Interviewer: What is the target, and where does the binder sit?

Designer: It is beta-ureidopropionase from Enterobacteriaceae, possibly just one domain of it. An antibody Fv sits over a glycine-rich loop, an adjoining helix and neighbouring loops. All structures here are computed, and every binding outcome is judged from those models rather than measured.

Interviewer: The target sequence is: MSHYLQINGQRLIDSLYALGEHGALPGGGVCRLAATAEDKAGRDFVVARMKALGLSVSIDAIGNVTGVYHGEETLPMVMMGSHIDTVATGGLYDGNYGVMAGLEVIATLQDAGIRTRRPLAVTFFTNEEGVRFQPDMMGSVVFAGEYPLAQALAAKDLDGITLDEALRNIGYKGERQPGDMAVDSYVELHIEQGPILDKRAD

The starting heavy chain (HC) and light chain (LC) are: VH: QVQLQQSGAEVKKPGSSVKVSCKASGGSSRLSFYSWVRQAPGQGLEWMGGIFPILGTANYAQKFQGRVTITADESTSTAYMELSSLRSEDTAVYYCAQVSITDSNKMYWGKGTLVTVSS VL: SYVLTQPPSASGTPGQRVAISCSGSNSNSGRRTVHWYQQLPGAAPKLLIYSNDKRQSGVPDRFSGSNSGTSASLAISRLQSEDEADYYCAASHLRDNVNVFGGGTKVTVL

Here is the predicted structure of the unmutated complex.
Amino acid sequence: MSHYLQINGQRLIDSLYALGEHGALPGGGVCRLAATAEDKAGRDFVVARMKALGLSVSIDAIGNVTGVYHGEETLPMVMMGSHIDTVATGGLYDGNYGVMAGLEVIATLQDAGIRTRRPLAVTFFTNEEGVRFQPDMMGSVVFAGEYPLAQALAAKDLDGITLDEALRNIGYKGERQPGDMAVDSYVELHIEQGPILDKRAD
Amino acid sequence: QVQLQQSGAEVKKPGSSVKVSCKASGGSSRLSFYSWVRQAPGQGLEWMGGIFPILGTANYAQKFQGRVTITADESTSTAYMELSSLRSEDTAVYYCAQVSITDSNKMYWGKGTLVTVSS
Amino acid sequence: SYVLTQPPSASGTPGQRVAISCSGSNSNSGRRTVHWYQQLPGAAPKLLIYSNDKRQSGVPDRFSGSNSGTSASLAISRLQSEDEADYYCAASHLRDNVNVFGGGTKVTVL
Repeated sequence: MSHYLQINGQRLIDSLYALGEHGALPGGGVCRLAATAEDKAGRDFVVARMKALGLSVSIDAIGNVTGVYHGEETLPMVMMGSHIDTVATGGLYDGNYGVMAGLEVIATLQDAGIRTRRPLAVTFFTNEEGVRFQPDMMGSVVFAGEYPLAQALAAKDLDGITLDEALRNIGYKGERQPGDMAVDSYVELHIEQGPILDKRAD
Repeated sequence: QVQLQQSGAEVKKPGSSVKVSCKASGGSSRLSFYSWVRQAPGQGLEWMGGIFPILGTANYAQKFQGRVTITADESTSTAYMELSSLRSEDTAVYYCAQVSITDSNKMYWGKGTLVTVSS
Repeated sequence: SYVLTQPPSASGTPGQRVAISCSGSNSNSGRRTVHWYQQLPGAAPKLLIYSNDKRQSGVPDRFSGSNSGTSASLAISRLQSEDEADYYCAASHLRDNVNVFGGGTKVTVL
């Protein structure tokens, strides 16, 4: 791998900055809470990138979004992912990095003309910070079958809006049953292990 | 019809502190960000900081770090800004503003609180 | 530190178009989300345009915003006497999690 492929570090950095612009509230707050207009804007940005890479995009019933780079064989996939909902101090490099780094891995494979044997997927999970709705890690635990979908959708924010209503309002209540994918392994990329240190490209 | 009621004008001596309150009423969202902005006489707007009450976290402009404390009481829909070690340059109108986290289309401003710092 | 630069003044006659620029001090950081505020004489500021180009409820459609990267613009078409005010841009510097106002532009209707 390292002998033949390098990710495009500038492309990854540019995409992180572009995603990070969604959540700048008037008055100076920075926040992209689950199923808000800011979250919709961030989701739309990532989905547009997935589609530009030719990934097969699906949305499940709790709003988890998966883009699949189909492999040469019908096998359980390798899933890369994290989340894009953020809190006030949620950073450019938190869950955003795992999602955007996953997309950069796929873009690099495509640039090299490489098809993997297994499918690769990039996924971001709904309400992982647990700020607007309880519990935290909601999208991922529902995906894993560890929390009931109906109970998660019925969760209410402080103003009494359910997650179900909020997802419908932003158009991210999908039809797919959470967890109905064959996943071989899950990988979350972090900045310390990420393929990008922009100074190395020098 | 959200309304932001700020506490009244204050006259302070250099070296003292001031605490300004901002109470939201009229159907204010409980998922809100409160922002504090000041304006010295004849000058432009200057952001001081803000708070997300649901998170309990405040952010401050670098200029005010260490002198400003912003807090909120979600049960009373009230935000507070306290500025310490006052100087004459801190004479200004202090505004609070509130925006819904779930609908940035809804931002409201208080009428301002004049703080005069004089010896 | 990040600075937003606006012209100190702009003017027009009723019916004309006035545009106000807002430029950031760091041209290599990419686009910043910009908000615009109107402050009438003696009044608190009011949000006019948020997230570059979205009007707050009740703002007439003759106000519009745009952002081309390192520079944002507020345009007032069909200028009216009631538009005489100070206008401020603001941007959040998301990398540093801060908010900054421009110096303001006084619009005079001649």

Designer: Numbering runs sequentially along each chain. Binder residues carry HC or LC, and unprefixed residues belong to the target.

Interviewer: The first design is HC Leu31Phe + LC His35Ile + LC Arg95Tyr. HC Leu31 rests on Asp157 and Leu158, LC His35 hydrogen-bonds to the Ala24 and Leu25 backbone, and LC Arg95 lies against Tyr17. What happens to engagement?

Designer: It is predicted to be much weaker. The pose shifts, with HC Phe31 meeting Leu33 and Val131, and LC Tyr95 meeting Tyr93. Isoleucine cannot make the histidine's hydrogen bonds, a plausible cost, though no mutation is isolated.

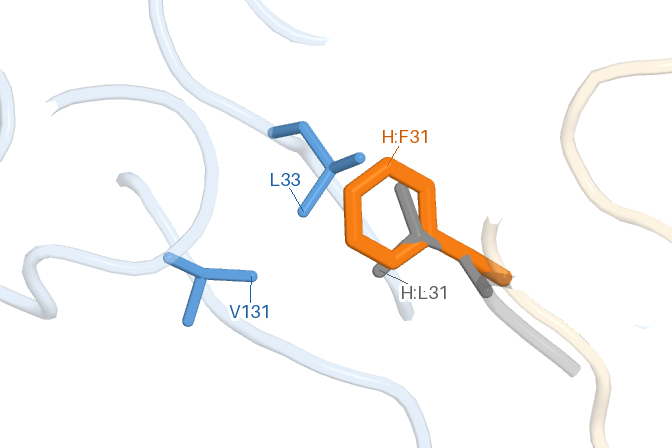
HC Leu31Phe near Leu33 and Val131, with the old binder laid onto the new pose, the old side chain gray, the new one orange and target residues blue. Dashes in these pictures mark polar contacts in a single prediction; the text goes by what most predictions agree on, which may be fewer bonds.

Interviewer: How would you categorise HC Ser29Thr + HC Leu31Ile + HC Ser104Glu? The serines hydrogen-bond to Asp159 and Glu38 respectively, flanking the leucine's contact with Leu158.

Designer: Affinity-neutral, by prediction. HC Ile31 keeps the leucine's contacts. Both serine bonds go, but HC Asn105 takes over at Glu38, which may compensate.

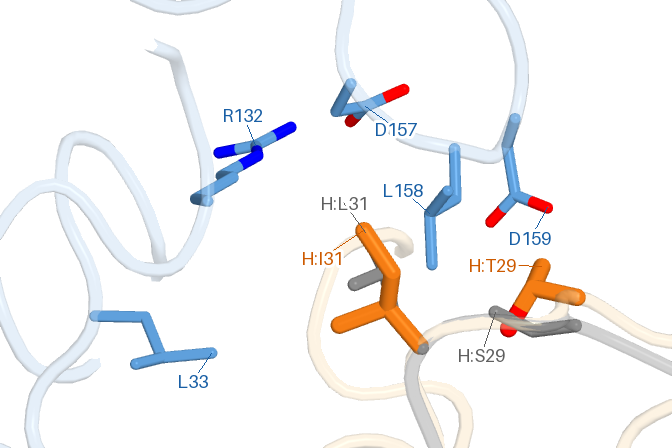
HC Leu31Ile and HC Ser29Thr near Asp157, Leu158 and Asp159.

Interviewer: LC Thr33 hydrogen-bonds to Glu21, while LC Asn97 touches Val30 and bonds to the Ala88 backbone. Does LC Thr33Lys + LC Asn97Val compromise binding?

Designer: Yes, severely in the prediction. No reliable pose emerges, so there are no new contacts to read. Losing either short polar side chain could be responsible.

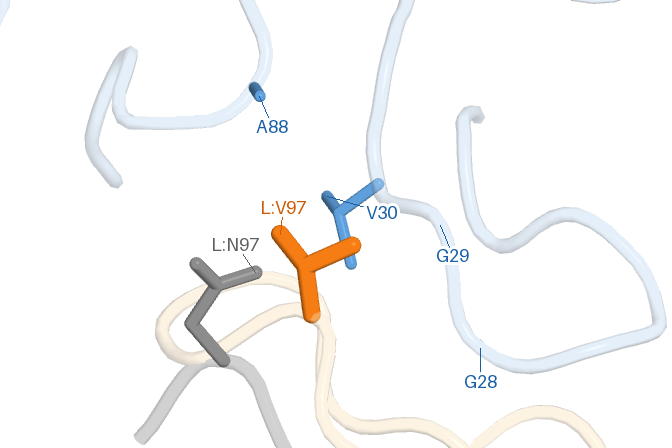
LC Asn97Val laid onto the earlier design's pose, near Gly28, Gly29, Val30 and Ala88.

Interviewer: Rank HC Ser29Asn + HC Ser35Asn + LC Arg95Ser against the best design so far. The old residues contact Asp159, the Gly27 backbone and Tyr17, respectively.

Designer: The starting design is predicted to bind far more strongly. Again the model cannot place the variant confidently. Asparagine might crowd Gly27, but that is conjecture.

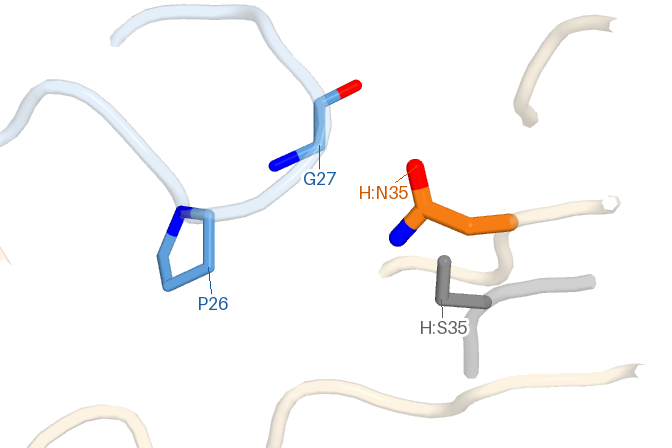
HC Ser35Asn near Pro26 and Gly27.

Interviewer: What follows from HC Leu31Ser + LC Arg31Ile + LC Arg32Lys? The leucine sits on Asp157 and Leu158, and both CDR-L1 arginines only graze Glu21.

Designer: Probably weaker engagement. LC Lys32 settles against Glu21, LC Ile31 finds no steady partner, and HC Ser31 hardly reaches Leu158. HC Ser29 also loses Asp159, suggesting that serine is too small to seat CDR-H1.

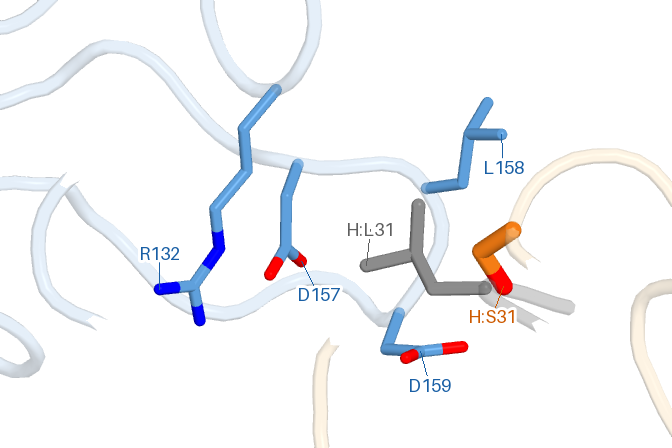
HC Leu31Ser near Arg132, Asp157, Leu158 and Asp159.

Interviewer: Categorise HC Phe33Tyr + HC Thr102Leu. The phenylalanine covers Gly27 through Gly29, and the threonine touches Thr36 and Arg132.

Designer: Predicted affinity-neutral. Tyrosine covers the same glycines, whose lack of side chains lets a flat ring lie close. HC Leu102 keeps Arg132 and gives up Thr36, apparently at little cost.

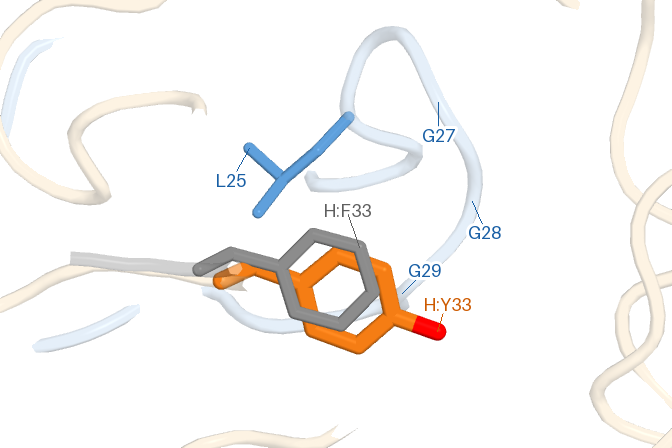
HC Phe33Tyr near Leu25, Gly27, Gly28 and Gly29.

Interviewer: Does HC Leu31Lys + LC Leu94Ser compromise binding? Besides the leucine on Leu158, this replaces one in CDR-L3 that touches Gly20, Glu21, Ala24 and Val30.

Designer: Yes, the model has it binding less well. Both replacements only skim the target, and the lysine forms no salt bridge despite nearby aspartates. Lost hydrophobic packing at either position could explain it.

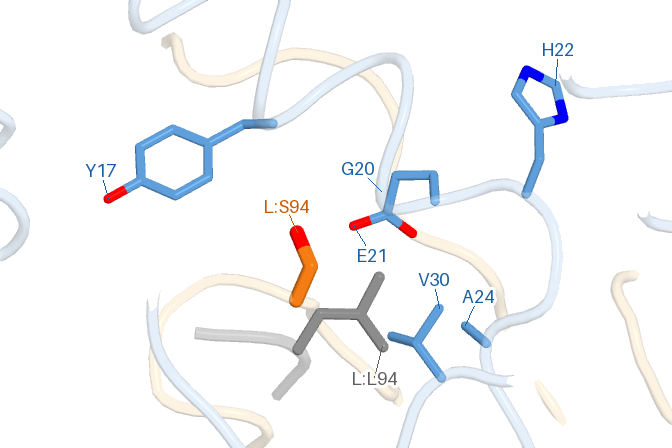
LC Leu94Ser near Tyr17, Gly20, Glu21, Ala24 and Val30.

Interviewer: Rank HC Phe33Val + HC Thr102Leu, again replacing the ring on the glycines and the threonine on Thr36 and Arg132.

Designer: The best design so far is expected to be much stronger. HC Val33 touches Leu25 instead of the glycines, and HC Phe52 loses Leu25, Gly29 and Cys31. HC Leu102 still meets Arg132 and was tolerated earlier, so the missing ring is the likely cause.

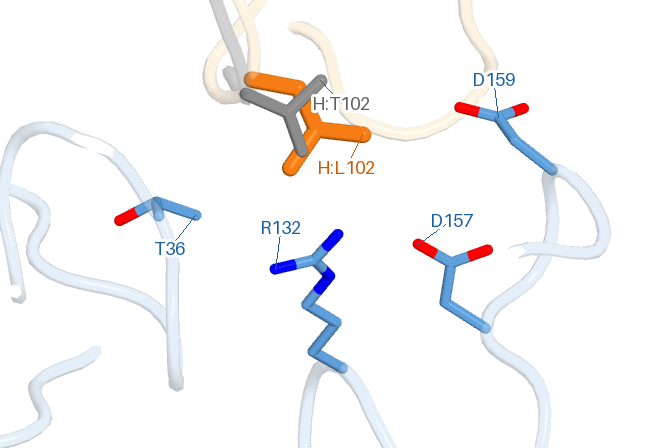
HC Thr102Leu near Thr36, Arg132, Asp157 and Asp159.

Interviewer: HC Arg30 leans on Leu158 and bonds through its backbone to Asp159, while LC Arg32 brushes Glu21. What does HC Arg30Ser + LC Arg32Tyr do?

Designer: It probably weakens engagement. HC Ser30 keeps Leu158 but not the Asp159 bond. LC Tyr32 stays marginal, and its neighbour LC Thr33 loses hydrogen bonds to Glu21. Removing positive charge beside these acidic residues may contribute.

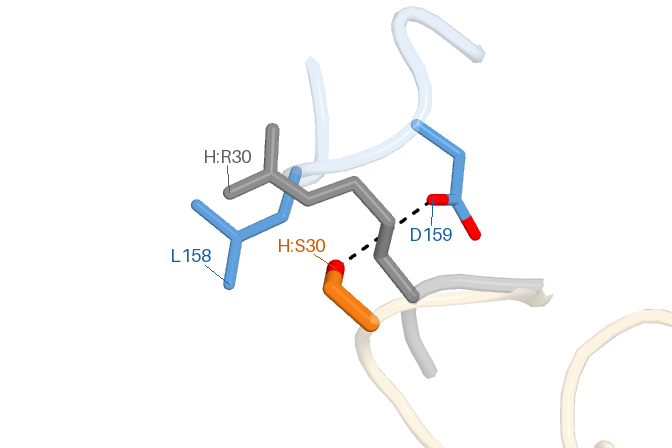
HC Arg30Ser near Leu158 and Asp159.

Interviewer: Categorise HC Ile101Val + LC Tyr50Phe. The CDR-H3 isoleucine contacts Leu25 and Leu33, and the framework tyrosine grazes Pro26.

Designer: Affinity-neutral in the model. Valine reaches the same leucines, and phenylalanine still grazes Pro26. Neither the lost carbon nor the lost hydroxyl seems to do much.

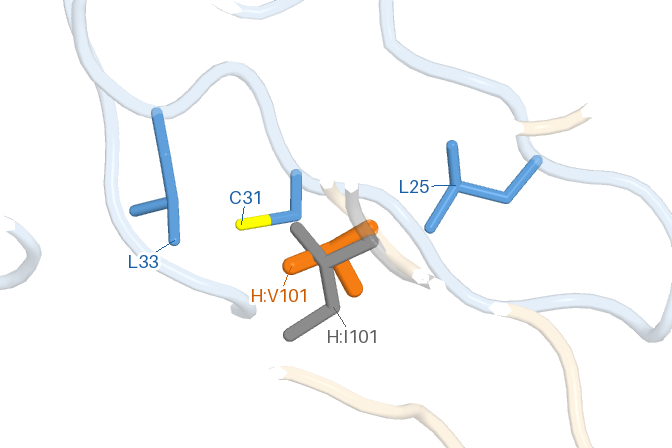
HC Ile101Val near Leu25, Cys31 and Leu33.

Interviewer: Does HC Leu31Tyr + LC Asn99Leu compromise binding? The leucine rests on Asp157 and Leu158, and the CDR-L3 asparagine on Gly28.

Designer: No, it is predicted to strengthen it, and this becomes the best design so far. HC Tyr31 keeps those contacts, adds Leu33, Arg132 and Asp159, and hydrogen-bonds to the Arg132 and Leu158 backbone. LC Leu99 covers Gly27 and Gly28. Tyrosine's hydroxyl may provide an anchor that phenylalanine lacked, although both came with other mutations.

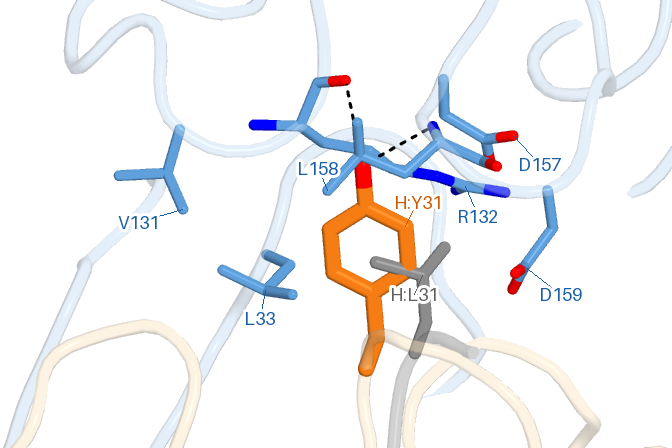
HC Leu31Tyr near Leu33, Val131, Arg132, Asp157, Leu158 and Asp159.

Interviewer: On that background, rank HC Ser35Gly + LC Ser92Trp. The first serine bonds to the Gly27 backbone, and the second lightly touches Ala24, Leu25 and Gly29.

Designer: The best design so far is predicted to be stronger. LC Trp92 lies on Gly28, Gly29 and Val30, but HC Gly35 has no hydroxyl to offer Gly27. The lost bond or the tryptophan's bulk could outweigh the added packing.

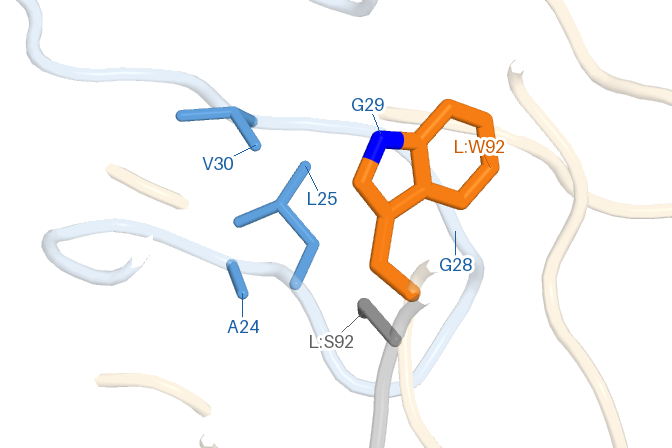
LC Ser92Trp near Ala24, Leu25, Gly28, Gly29 and Val30.

Interviewer: What about HC Tyr31Ile + LC Leu99Arg? The tyrosine bridges the Arg132 and Leu158 loops, and the leucine covers Gly27 and Gly28.

Designer: Probably weaker engagement. LC Arg99 bonds to the Gly28 backbone but leaves Gly27, and HC Ile31 retreats to Asp157 and Leu158. That fits the tyrosine's bridge being valuable, though both earlier mutations are replaced together.

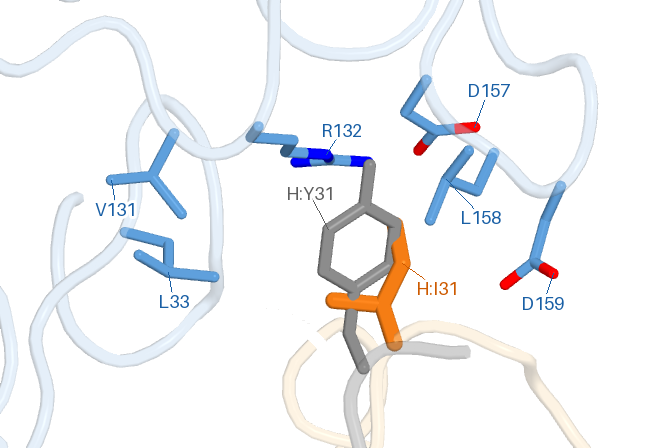
HC Tyr31Ile near Leu33, Val131, Arg132, Asp157, Leu158 and Asp159.

Interviewer: Categorise HC Ile101Leu + LC Ser92Val + LC Asn97Asp. Here the isoleucine touches Leu25, Cys31 and Leu33, and the serine skims Ala24, Leu25 and Gly29. The asparagine touches Thr89 and bonds to the Val30 backbone.

Designer: Predicted affinity-enhancing, so all three carry forward. HC Leu101 keeps the same partners, LC Val92 fits against Ala24, Gly28 and Gly29, and LC Asp97 makes a backbone-to-backbone bond with Gly29. LC Arg32 also gains a salt bridge to Glu21. Valine may fill a small gap, but the credit cannot be separated.

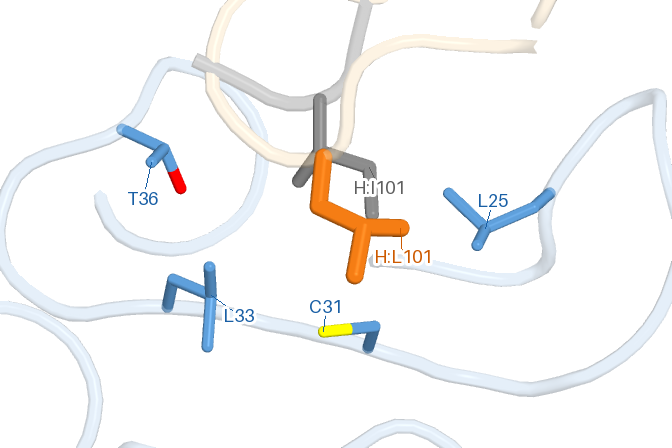
HC Ile101Leu near Leu25, Cys31, Leu33 and Thr36.

Interviewer: Does HC Leu101Trp + LC His35Trp compromise binding? The leucine meets Leu25, Cys31 and Leu33, while the histidine touches Pro26 and bonds to the Ala24 and Leu25 backbone.

Designer: Yes, the predicted loss is large. HC Trp101 trades Leu25 for Val131. LC Trp35 lies along Ala24 through Pro26 without the hydrogen bonds. Both designs replacing this histidine lose those bonds and fare badly, though crowding may also matter here.

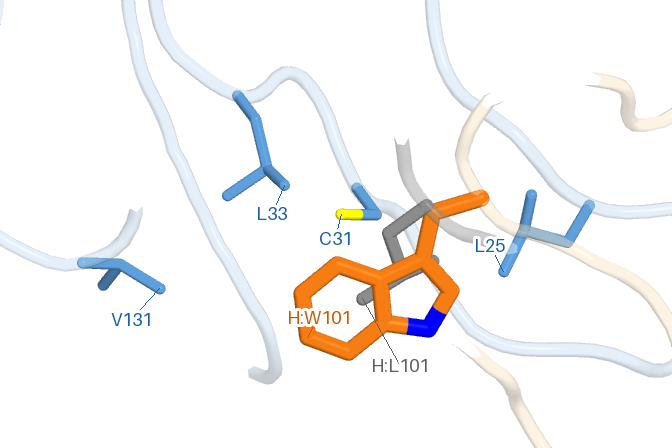
HC Leu101Trp near Leu25, Cys31, Leu33 and Val131.

Interviewer: Rank HC Met107Ile + LC Ser29Asp + LC Leu94Arg. The methionine rests on Pro26, the serine touches Tyr17 and bonds to Glu21, and the leucine contacts Tyr17, Gly20, Glu21 and Leu92.

Designer: The best design so far is predicted to bind far more strongly. LC Arg94 keeps much of the packing and bonds to the Gly20 backbone. However, HC Ile107 only grazes Pro26 and Gly27, and LC Asp29 loses steady contact, possibly repelled by Glu21.

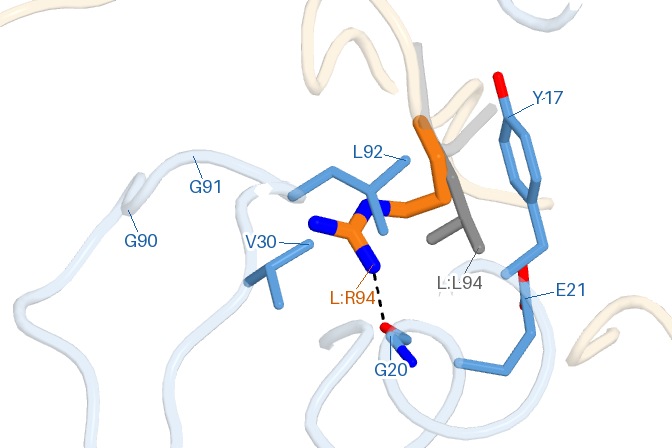
LC Leu94Arg near Tyr17, Gly20, Glu21, Val30 and Leu92.

Interviewer: Which design is best overall?

Designer: The one carrying HC Leu31Tyr + HC Ile101Leu + LC Ser92Val + LC Asn97Asp + LC Asn99Leu. Its modelled interface is confident, and it is predicted to bind far better than the start.

Its sequence is: VH: QVQLQQSGAEVKKPGSSVKVSCKASGGSSRYSFYSWVRQAPGQGLEWMGGIFPILGTANYAQKFQGRVTITADESTSTAYMELSSLRSEDTAVYYCAQVSLTDSNKMYWGKGTLVTVSS VL: SYVLTQPPSASGTPGQRVAISCSGSNSNSGRRTVHWYQQLPGAAPKLLIYSNDKRQSGVPDRFSGSNSGTSASLAISRLQSEDEADYYCAAVHLRDDVLVFGGGTKVTVL

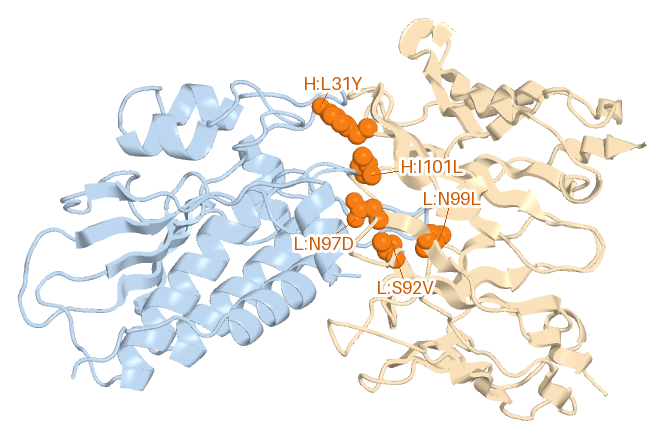
The whole final complex, with the target pale blue, the binder pale orange and side chains that differ from the start as orange spheres.

Interviewer: What does this target want from a binder?

Designer: The predictions favor a close fit around the loop from Ala24 to Leu33. That means an aromatic ring at HC position 33, modest aliphatic side chains at HC 101 and LC 92 and 99, and HC Met107 on Pro26. HC Ser35 and LC His35 supply hydrogen bonds to the loop's backbone.

On one flank, they favor HC Tyr31 bridging Arg132 and Leu158, with HC Arg30 beside it. On the other, they favor LC Leu94 against the helix, and LC Ser29, LC Arg32 and LC Thr33 as partners for Glu21.

They disfavor losing the ring over the glycines, putting serine or lysine at HC 31, wedging tryptophan against the central loop, and placing an acid beside Glu21. Since mutations always came in groups, each preference remains an inference.